# Design review: a minibinder for a Bacteroidota HEPN domain-containing protein

The target is a HEPN domain-containing protein from Bacteroidota.

Target sequence: MATFLEHIHQAKQNIQFLSDVNARINSQWDWQVTVSFYVAVHLVNAHIVQKSDNHYRSHEQVNNVLNPYNILSVSKLPEAIYLAYVKLQNLSRRARYLCSDNPDERTASAFHTSEKYFAKAVRELDKVISYFDQLYNLALAKIDLNCLRLKEDNLNFFTYKSSLEQRCEYPVPQ

Starting binder: VSAAFNEKLFRSARRVMEEIISDLGDEARRLTRDVLRDVEALARSRLDADDALRRFADILSRFFRQLRELERARSQ

This is the structural model for those sequences.
């Protein structure tokens, strides 16, 4: 069973991976939504282990102990953070259906919808990351993301960045 | 160096896929064995980034299709 520090380490690795994918792949938003959720999964499980030394095998069980209205739980979250986690979980589930079952066509509408889903996921993940970073003093490094739909957002952990990595003097792959 | 970048990126992708598979159990692991092998091969490749990312997109499509198939089977 994973410890608090093992969960935090895995969350940090997933954050770095999200940053790497986003910087190199300005598409596959459904994958980026999925990775975003698995950052949050490790953060909430770290919290559960820290508060109760319990481990739960299903997302349903995890949601039950995180629920702010579960008065018996020592792991409950503030309502805003719980709702952000649940919304992120739902976005991740939906993302698997946004990946095309029709491989010969990919419409602009499907791409647009997928990018919108990722922007929603980032907004919710920002709330979750910011909460646990402050609660456990994790000192997480802020992450730049290239998602046009986030350009006007004022997020705590994520910052919009357009194609800056292309100007870091590394060769652009052909 | 492209080889070092491919290794870092696609090894991380494999790790996240393994997390998802672990959540879904042994049936998912058997179903996705070929996908994980393909991602590892991509991590070890010396393909340029555009070619590697194109192949990764195909691998991801197969991965998500397999997960949807598993979910559909479990809903019966």
């Amino acid at each position: 069973m994973a410890t608090f520090l093992e969960h935090i380490h895995q969350a940090k690795q997933n954050i770095q991976f999200l940053s790497d994918v986003n910087a190199r792949i300005n598409s596959q938003w459904d994958w980026q939504v999925t990775v975003s959720f698995y950052v949050a999964v490790h953060l909430v499980n770290a919290h559960i282990v820290q508060k109760s030394d319990n481990h739960y095998r299903s997302h349903e069980q995890v949601n039950n102990v995180l629920n702010p209205y579960n008065i018996l739980s020592v792991s409950k979250l503030p309502e805003a953070i719980y709702l952000a986690y649940v919304k992120l979980q739902n976005l991740s589930r939906r993302a698997r259906y946004l990946c095309s079952d029709n491989p010969d066509e990919r419409t602009a509408s499907a791409f647009h919808t997928s990018e919108k889903y990722f922007a929603k996921a980032v907004r919710e993940l920002d709330k979750v990351i910011s909460y646990f970073d402050q609660l456990y003093n994790l000192a997480l490094a802020k992450i730049d993301l290239n998602c046009l739909r986030l350009k006007e957002d004022n997020l705590n952990f994520f910052t919009y960045k357009s194609s800056l990595e292309q100007r870091c003097e590394y060769p652009v792959p052909q | 160096v492209s080889a070092a970048f491919n290794e870092k990126l696609f090894r991380s992708a494999r790790r996240v896929m393994e997390e998802i598979i672990s959540d879904l159990g042994d049936e998912a692991r058997r179903l996705t064995r070929d996908v994980l092998r393909d991602v590892e091969a991509l991590a070890r490749s010396r393909l340029d980034a555009d070619d590697a990312l194109r192949r990764f997109a195909d691998i991801l499509s197969r991965f998500f299709r397999q997960l949807r198939e598993l979910e559909r089977a479990r809903s019966q």

All structures and binding outcomes here were predicted by computation, and none was measured.

## Trial 1: Phe5Thr and Leu9Gly

Phe5Thr and Leu9Gly, in the binder's first helix, were predicted to impair binding severely. Phe5 had rested against the target's Arg24, and Leu9 against its Asp20 and Val21. The mutant could not be placed reliably, perhaps because it lost nonpolar surface and glycine weakened the helix. The starting binder remained the working design.

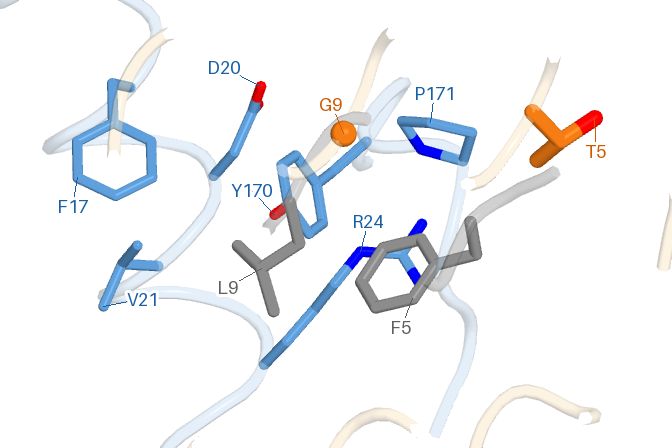
Leu9Gly and Phe5Thr near the target's Phe17, Asp20, Val21 and Arg24, with old side chains gray, new ones orange and target residues blue. Dashes in these pictures mark polar contacts in a single prediction; a bond that most other predictions lack is treated as absent in the text.

## Trial 2: Leu9Phe and Ser12His

Leu9Phe and Ser12His were predicted to improve binding. The ring at position 9 spanned the target's nonpolar Phe17, Val21 and Ile25. His12 kept serine's contact with target Phe17, reached Gln13 and hydrogen-bonded to Asn14. Binder Phe5 also met target Tyr170. Either mutation could have driven the gain, and both entered the working design.

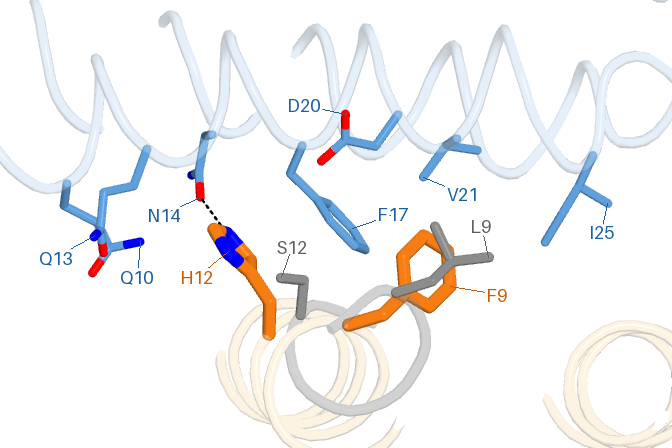
Leu9Phe and Ser12His beside the target's Gln13, Asn14, Phe17, Val21 and Ile25.

## Trial 3: Glu19Trp and Phe64Leu

Glu19Trp in the first helix and Phe64Leu in the third scored far below the working design. Trp19 still touched the target's His42 but lacked glutamate's hydrogen bond to it and its contact with Tyr38. Leu64 retained phenylalanine's target neighbours, Asp30, Trp31 and Arg96, and added Cys99. Binder His12 also lost its bond to target Asn14, so disrupted polar pairing may have contributed. Both were dropped.

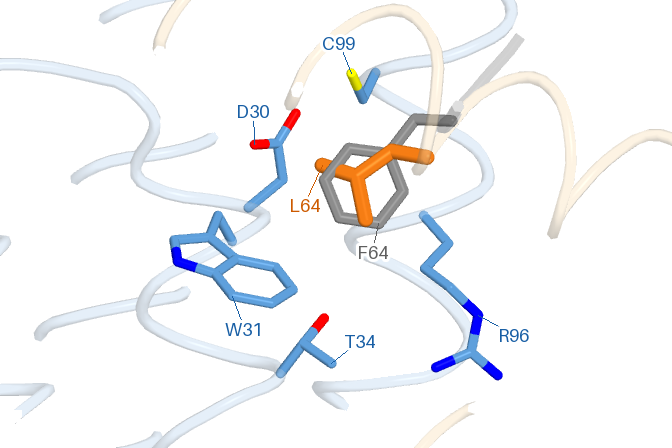
Phe64Leu among the target's Asp30, Trp31, Arg96 and Cys99.

## Trial 4: Leu67Val and Glu71Pro

Leu67Val and Glu71Pro, late in the third helix, were expected to reduce affinity and were discarded. Val67 preserved the contact with target Arg96, but Pro71 gave up a salt bridge to that arginine and a hydrogen bond to Tyr97. Binder Arg68 also lost its bond to the target's Arg96 backbone. Proline probably cost both a useful charge and helical regularity.

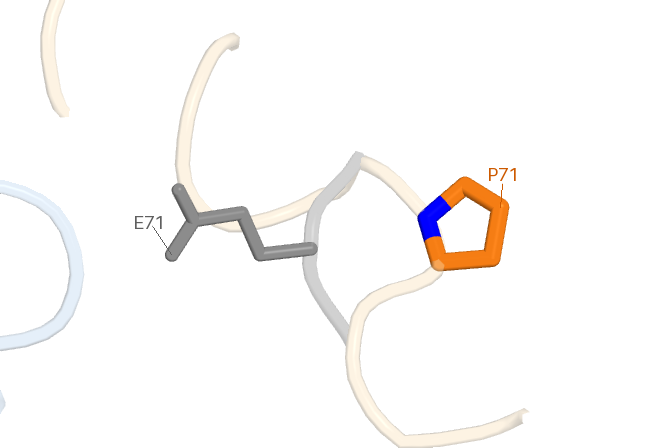
Glu71Pro, with the old binder laid onto the new pose and no target residue close enough to draw.

## Trial 5: Ala49Arg and Leu67Arg

Ala49Arg and Leu67Arg, both in the third helix, scored below the working design. Where alanine had grazed the target's Arg24, Arg49 brought a like charge close, though it also reached Tyr170. Arg67 exchanged contact with target Arg96 for a hydrogen bond to Thr34. Extra positive charge probably suited these arginine-bearing patches poorly, and neither mutation was kept.

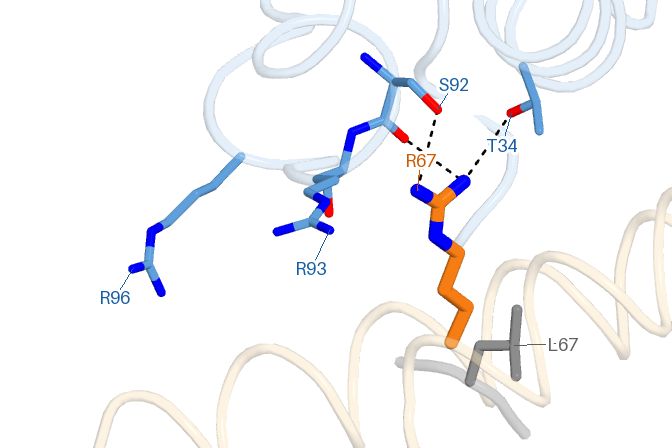
Leu67Arg near the target's Thr34, Arg93 and Arg96.

## Trial 6: His12Arg and Leu53Phe

His12Arg and Leu53Phe were predicted to impair binding and were set aside. Arg12 kept histidine's target partners and added a hydrogen bond to Gln10. In the third helix, Phe53 lay against target Arg24 and Ile25, as leucine had. The contacts did not explain the decline.

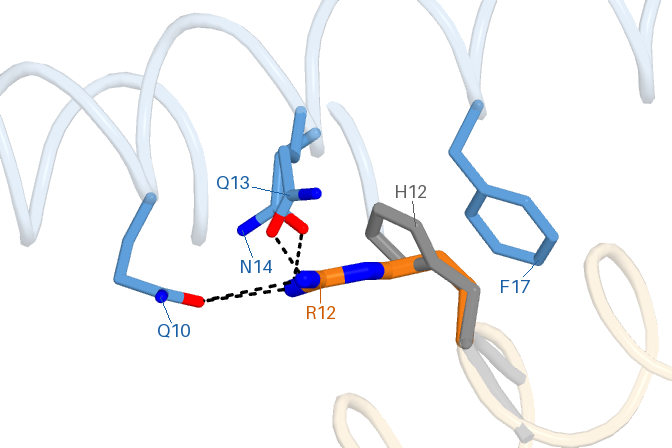
His12Arg beside the target's Gln10, Gln13, Asn14 and Phe17.

## Trial 7: Phe64Met

Phe64Met alone was expected to reduce affinity, so phenylalanine stayed. Methionine held the target's Asp30 and Trp31 but lost Arg96, and binder Phe56 slipped off target Trp31, despite some new contacts elsewhere. A flat, rigid ring may fill this site better than an aliphatic chain, which would also fit the leucine in trial 3.

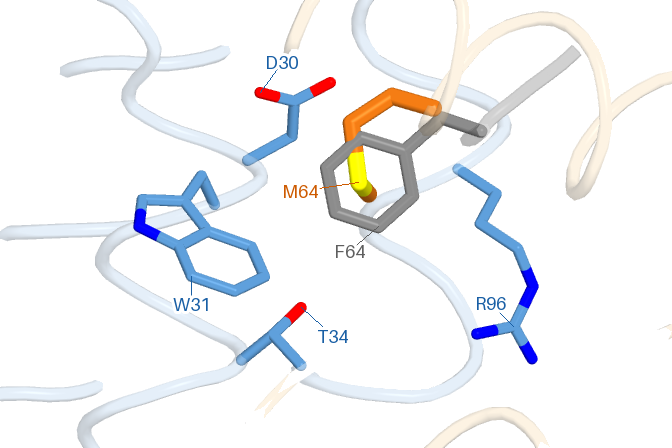
Phe64Met among the target's Asp30, Trp31 and Arg96.

## Trial 8: Asp50Leu

Asp50Leu, in the third helix, left predicted binding essentially unchanged and was not adopted. Aspartate had formed a salt bridge with target Arg24, whereas leucine found no lasting partner. The bridge evidently contributed little, as is common for ion pairs exposed to water.

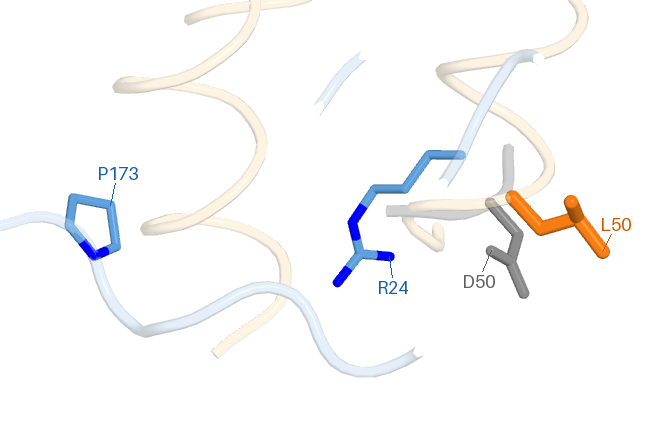
Asp50Leu near the target's Arg24 and Pro173.

## Trial 9: Phe9Leu and Arg65Val

Phe9Leu and Arg65Val scored below the working design, which stood. Back at position 9, leucine touched the target's Phe17 but not Val21 or Ile25. In the third helix, Arg65 had lacked a steady partner, and valine only brushed target Arg106. Reduced nonpolar coverage was a plausible cause, although valine's poor helix propensity could also have mattered.

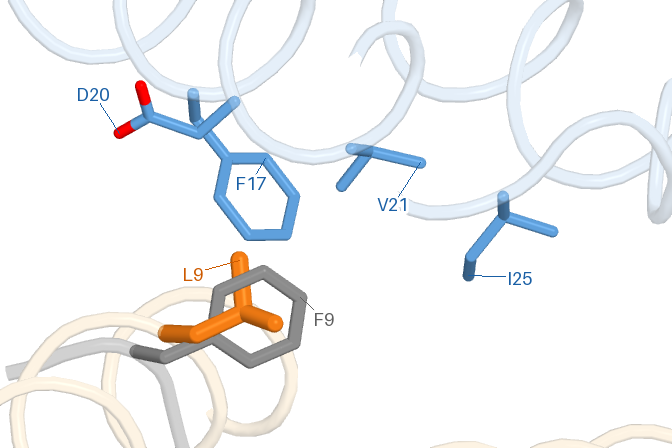
Phe9Leu facing the target's Phe17, Val21 and Ile25.

## Trial 10: His12Ile and Glu19Thr

His12Ile and Glu19Thr were predicted to impair binding and were not retained. Ile12 stayed against the target's Gln13 and Phe17 but could not hydrogen-bond to Asn14. The shorter Thr19 kept target Tyr38 and lost His42. The same two hydrogen bonds had vanished in trial 3, suggesting that at least one mattered.

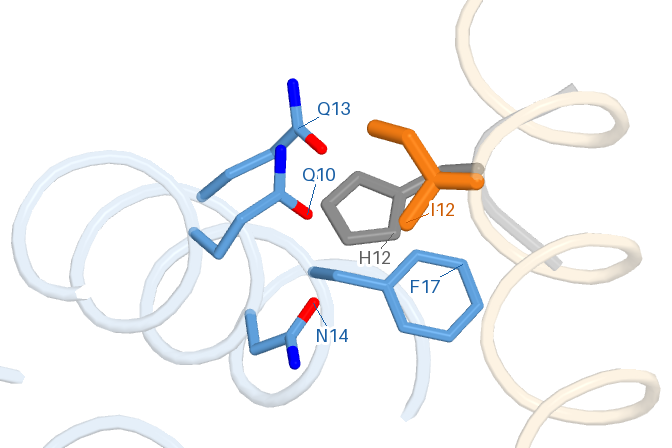
His12Ile beside the target's Gln13, Asn14 and Phe17.

## Trial 11: Lys8Trp and Met17Lys

Lys8Trp and Met17Lys, in the first helix, were expected to reduce affinity sharply and were abandoned. Lys8 had formed a salt bridge with target Glu169 and touched Tyr170, while Met17 had lain against target Trp31. No dependable binding arrangement emerged. Burying a charge beside Trp31 may have been costly, but the bulk of binder Trp8 could not be excluded.

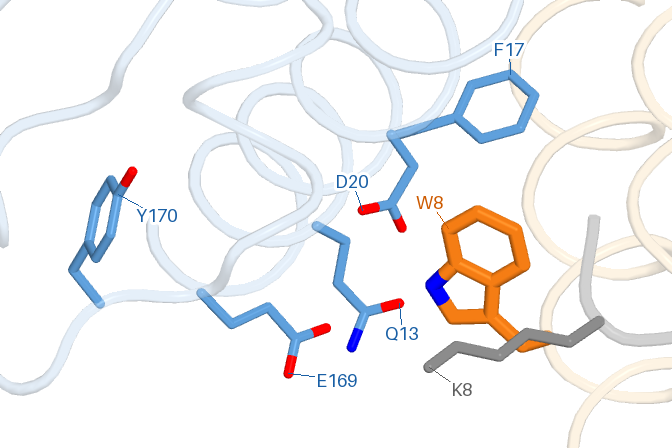
Lys8Trp near the target's Phe17, Glu169 and Tyr170.

## Trial 12: Phe9Trp and Val16Thr

Phe9Trp and Val16Thr scored below the working design and were dropped. Trp9 kept the target's Phe17 and Val21 but traded Ile25 for Arg24. Thr16, in the same helix, held target Trp31 and lost Phe17. The larger ring may have fitted less well, or threonine's hydroxyl may have been unwelcome in an aromatic site.

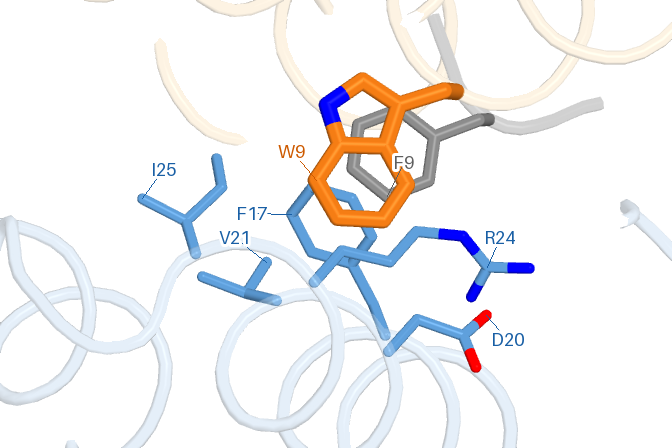
Phe9Trp against the target's Phe17, Val21, Arg24 and Ile25.

## Trial 13: Lys8Met

Lys8Met scored about level with the working design, and lysine was retained. Methionine preserved the contact with target Tyr170 without the salt bridge to Glu169, so that charge pair appeared dispensable. Its loss alone was therefore unlikely to explain trial 11.

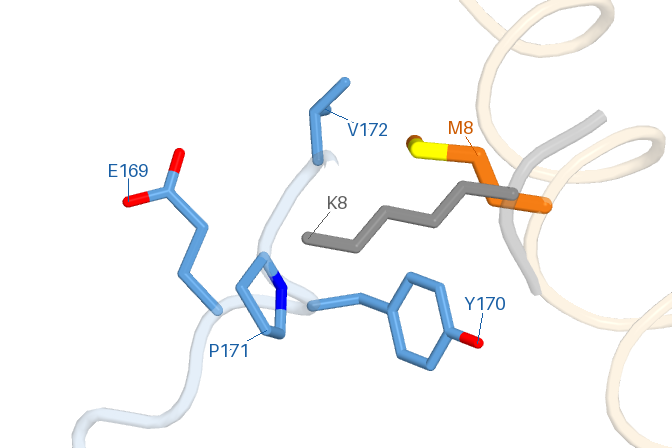
Lys8Met beside the target's Glu169 and Tyr170.

## Trial 14: Ile20Thr

Ile20Thr, in the first helix, was expected to enhance affinity and joined the working design. Threonine kept isoleucine's contact with the target's Tyr38 and let go of Thr34. Meanwhile, binder Ala13 reached target Trp31, and binder Val16 reached target Val35. The smaller side chain may have let the helix settle closer.

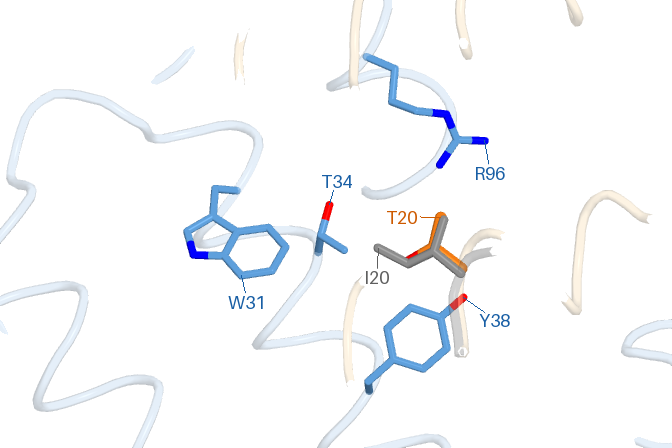
Ile20Thr near the target's Trp31, Thr34 and Tyr38.

## Trial 15: Leu60Ala and Arg72Met

Leu60Ala and Arg72Met, in the third helix, were predicted to impair binding. Leucine had covered the target's Gln28 and Trp31, whereas alanine scarcely reached Gln28. Met72 lost a salt bridge with target Asp101 and only skimmed Tyr97. A gap beside Trp31 seemed a likely cost, though the mutations were not separated. Neither was carried forward.

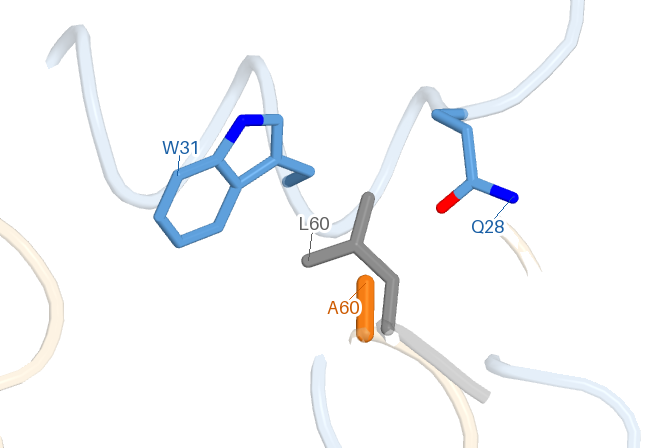
Leu60Ala next to the target's Gln28 and Trp31.

## Trial 16: Val16Ile and Ala57Val

Val16Ile and Ala57Val scored above the working design and were both incorporated. Ile16 offered an extra carbon to the same target residues, Phe17, Trp31 and Val35. In the third helix, Val57 settled against target Ile25 and Gln28, where alanine had only grazed Gln28. Either or both enlargements probably filled spare space.

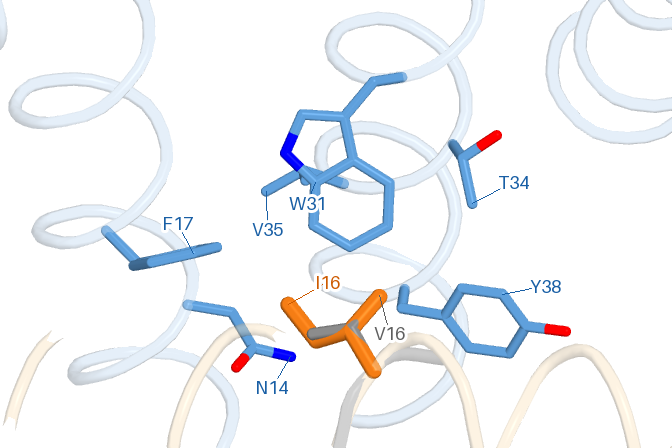
Val16Ile among the target's Phe17, Trp31 and Val35.

## Trial 17: Phe5Glu

Phe5Glu made little difference to predicted binding and was not taken up. Glutamate made no persistent contact, whereas phenylalanine had touched the target's Arg24 and Tyr170. This tolerance hinted that Leu9Gly was the more damaging mutation in trial 1, although the surrounding sequence had since changed.

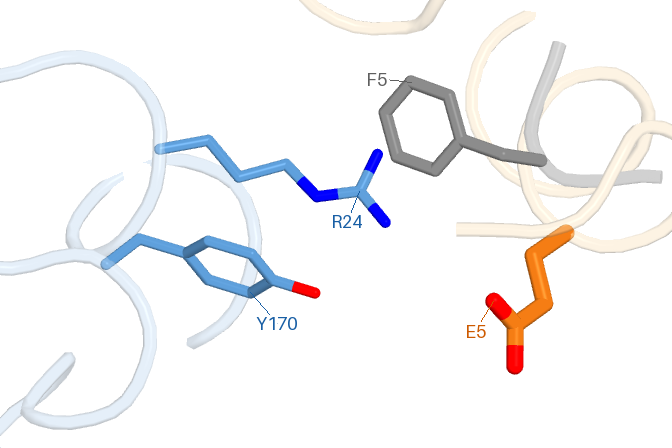
Phe5Glu near the target's Arg24 and Tyr170.

## What this target wants from a binder

The best design carried Leu9Phe, Ser12His, Val16Ile, Ile20Thr and Ala57Val. It scored far above the starting binder, with a confidently modelled interface.

Final binder: VSAAFNEKFFRHARRIMEETISDLGDEARRLTRDVLRDVEALARSRLDADDALRRFVDILSRFFRQLRELERARSQ

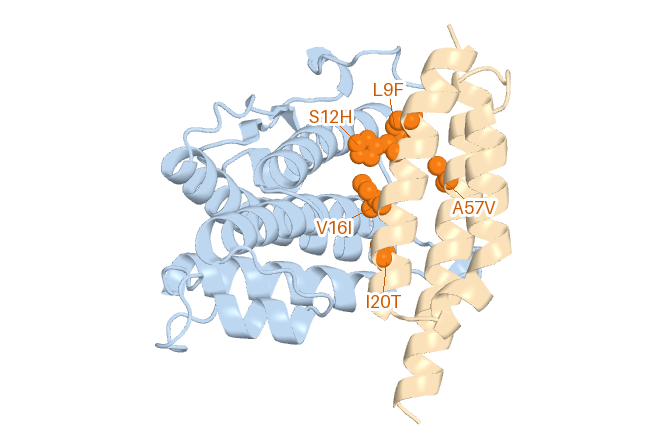
The final complex, with the target pale blue, the binder pale orange and side chains that differ from the start as orange spheres.

The predictions favored closely fitted nonpolar coverage of the target's Phe17, Val21, Ile25 and Trp31. The binder supplied it with Phe9, Ile16 and Met17 in the first helix, and Leu53, Phe56, Val57, Leu60 and Phe64 in the third. Single mutations supported phenylalanine over methionine at position 64 and threonine over isoleucine at 20. Most other preferences rested on paired changes.

Around that core, the favored designs kept polar partners: binder His12 for target Asn14, binder Glu19 for target His42, and binder Glu71 for target Arg96. Binder positions 5, 8 and 50 each tolerated a substitution, making them reasonable places to explore.

The predictions disfavored variants that put glycine or proline in the contact helices, shrank binder positions 9 or 60, or placed positive charge beside the target's Trp31, Arg24 or Arg96. Bulk alone was no guide, since every variant that introduced tryptophan scored lower.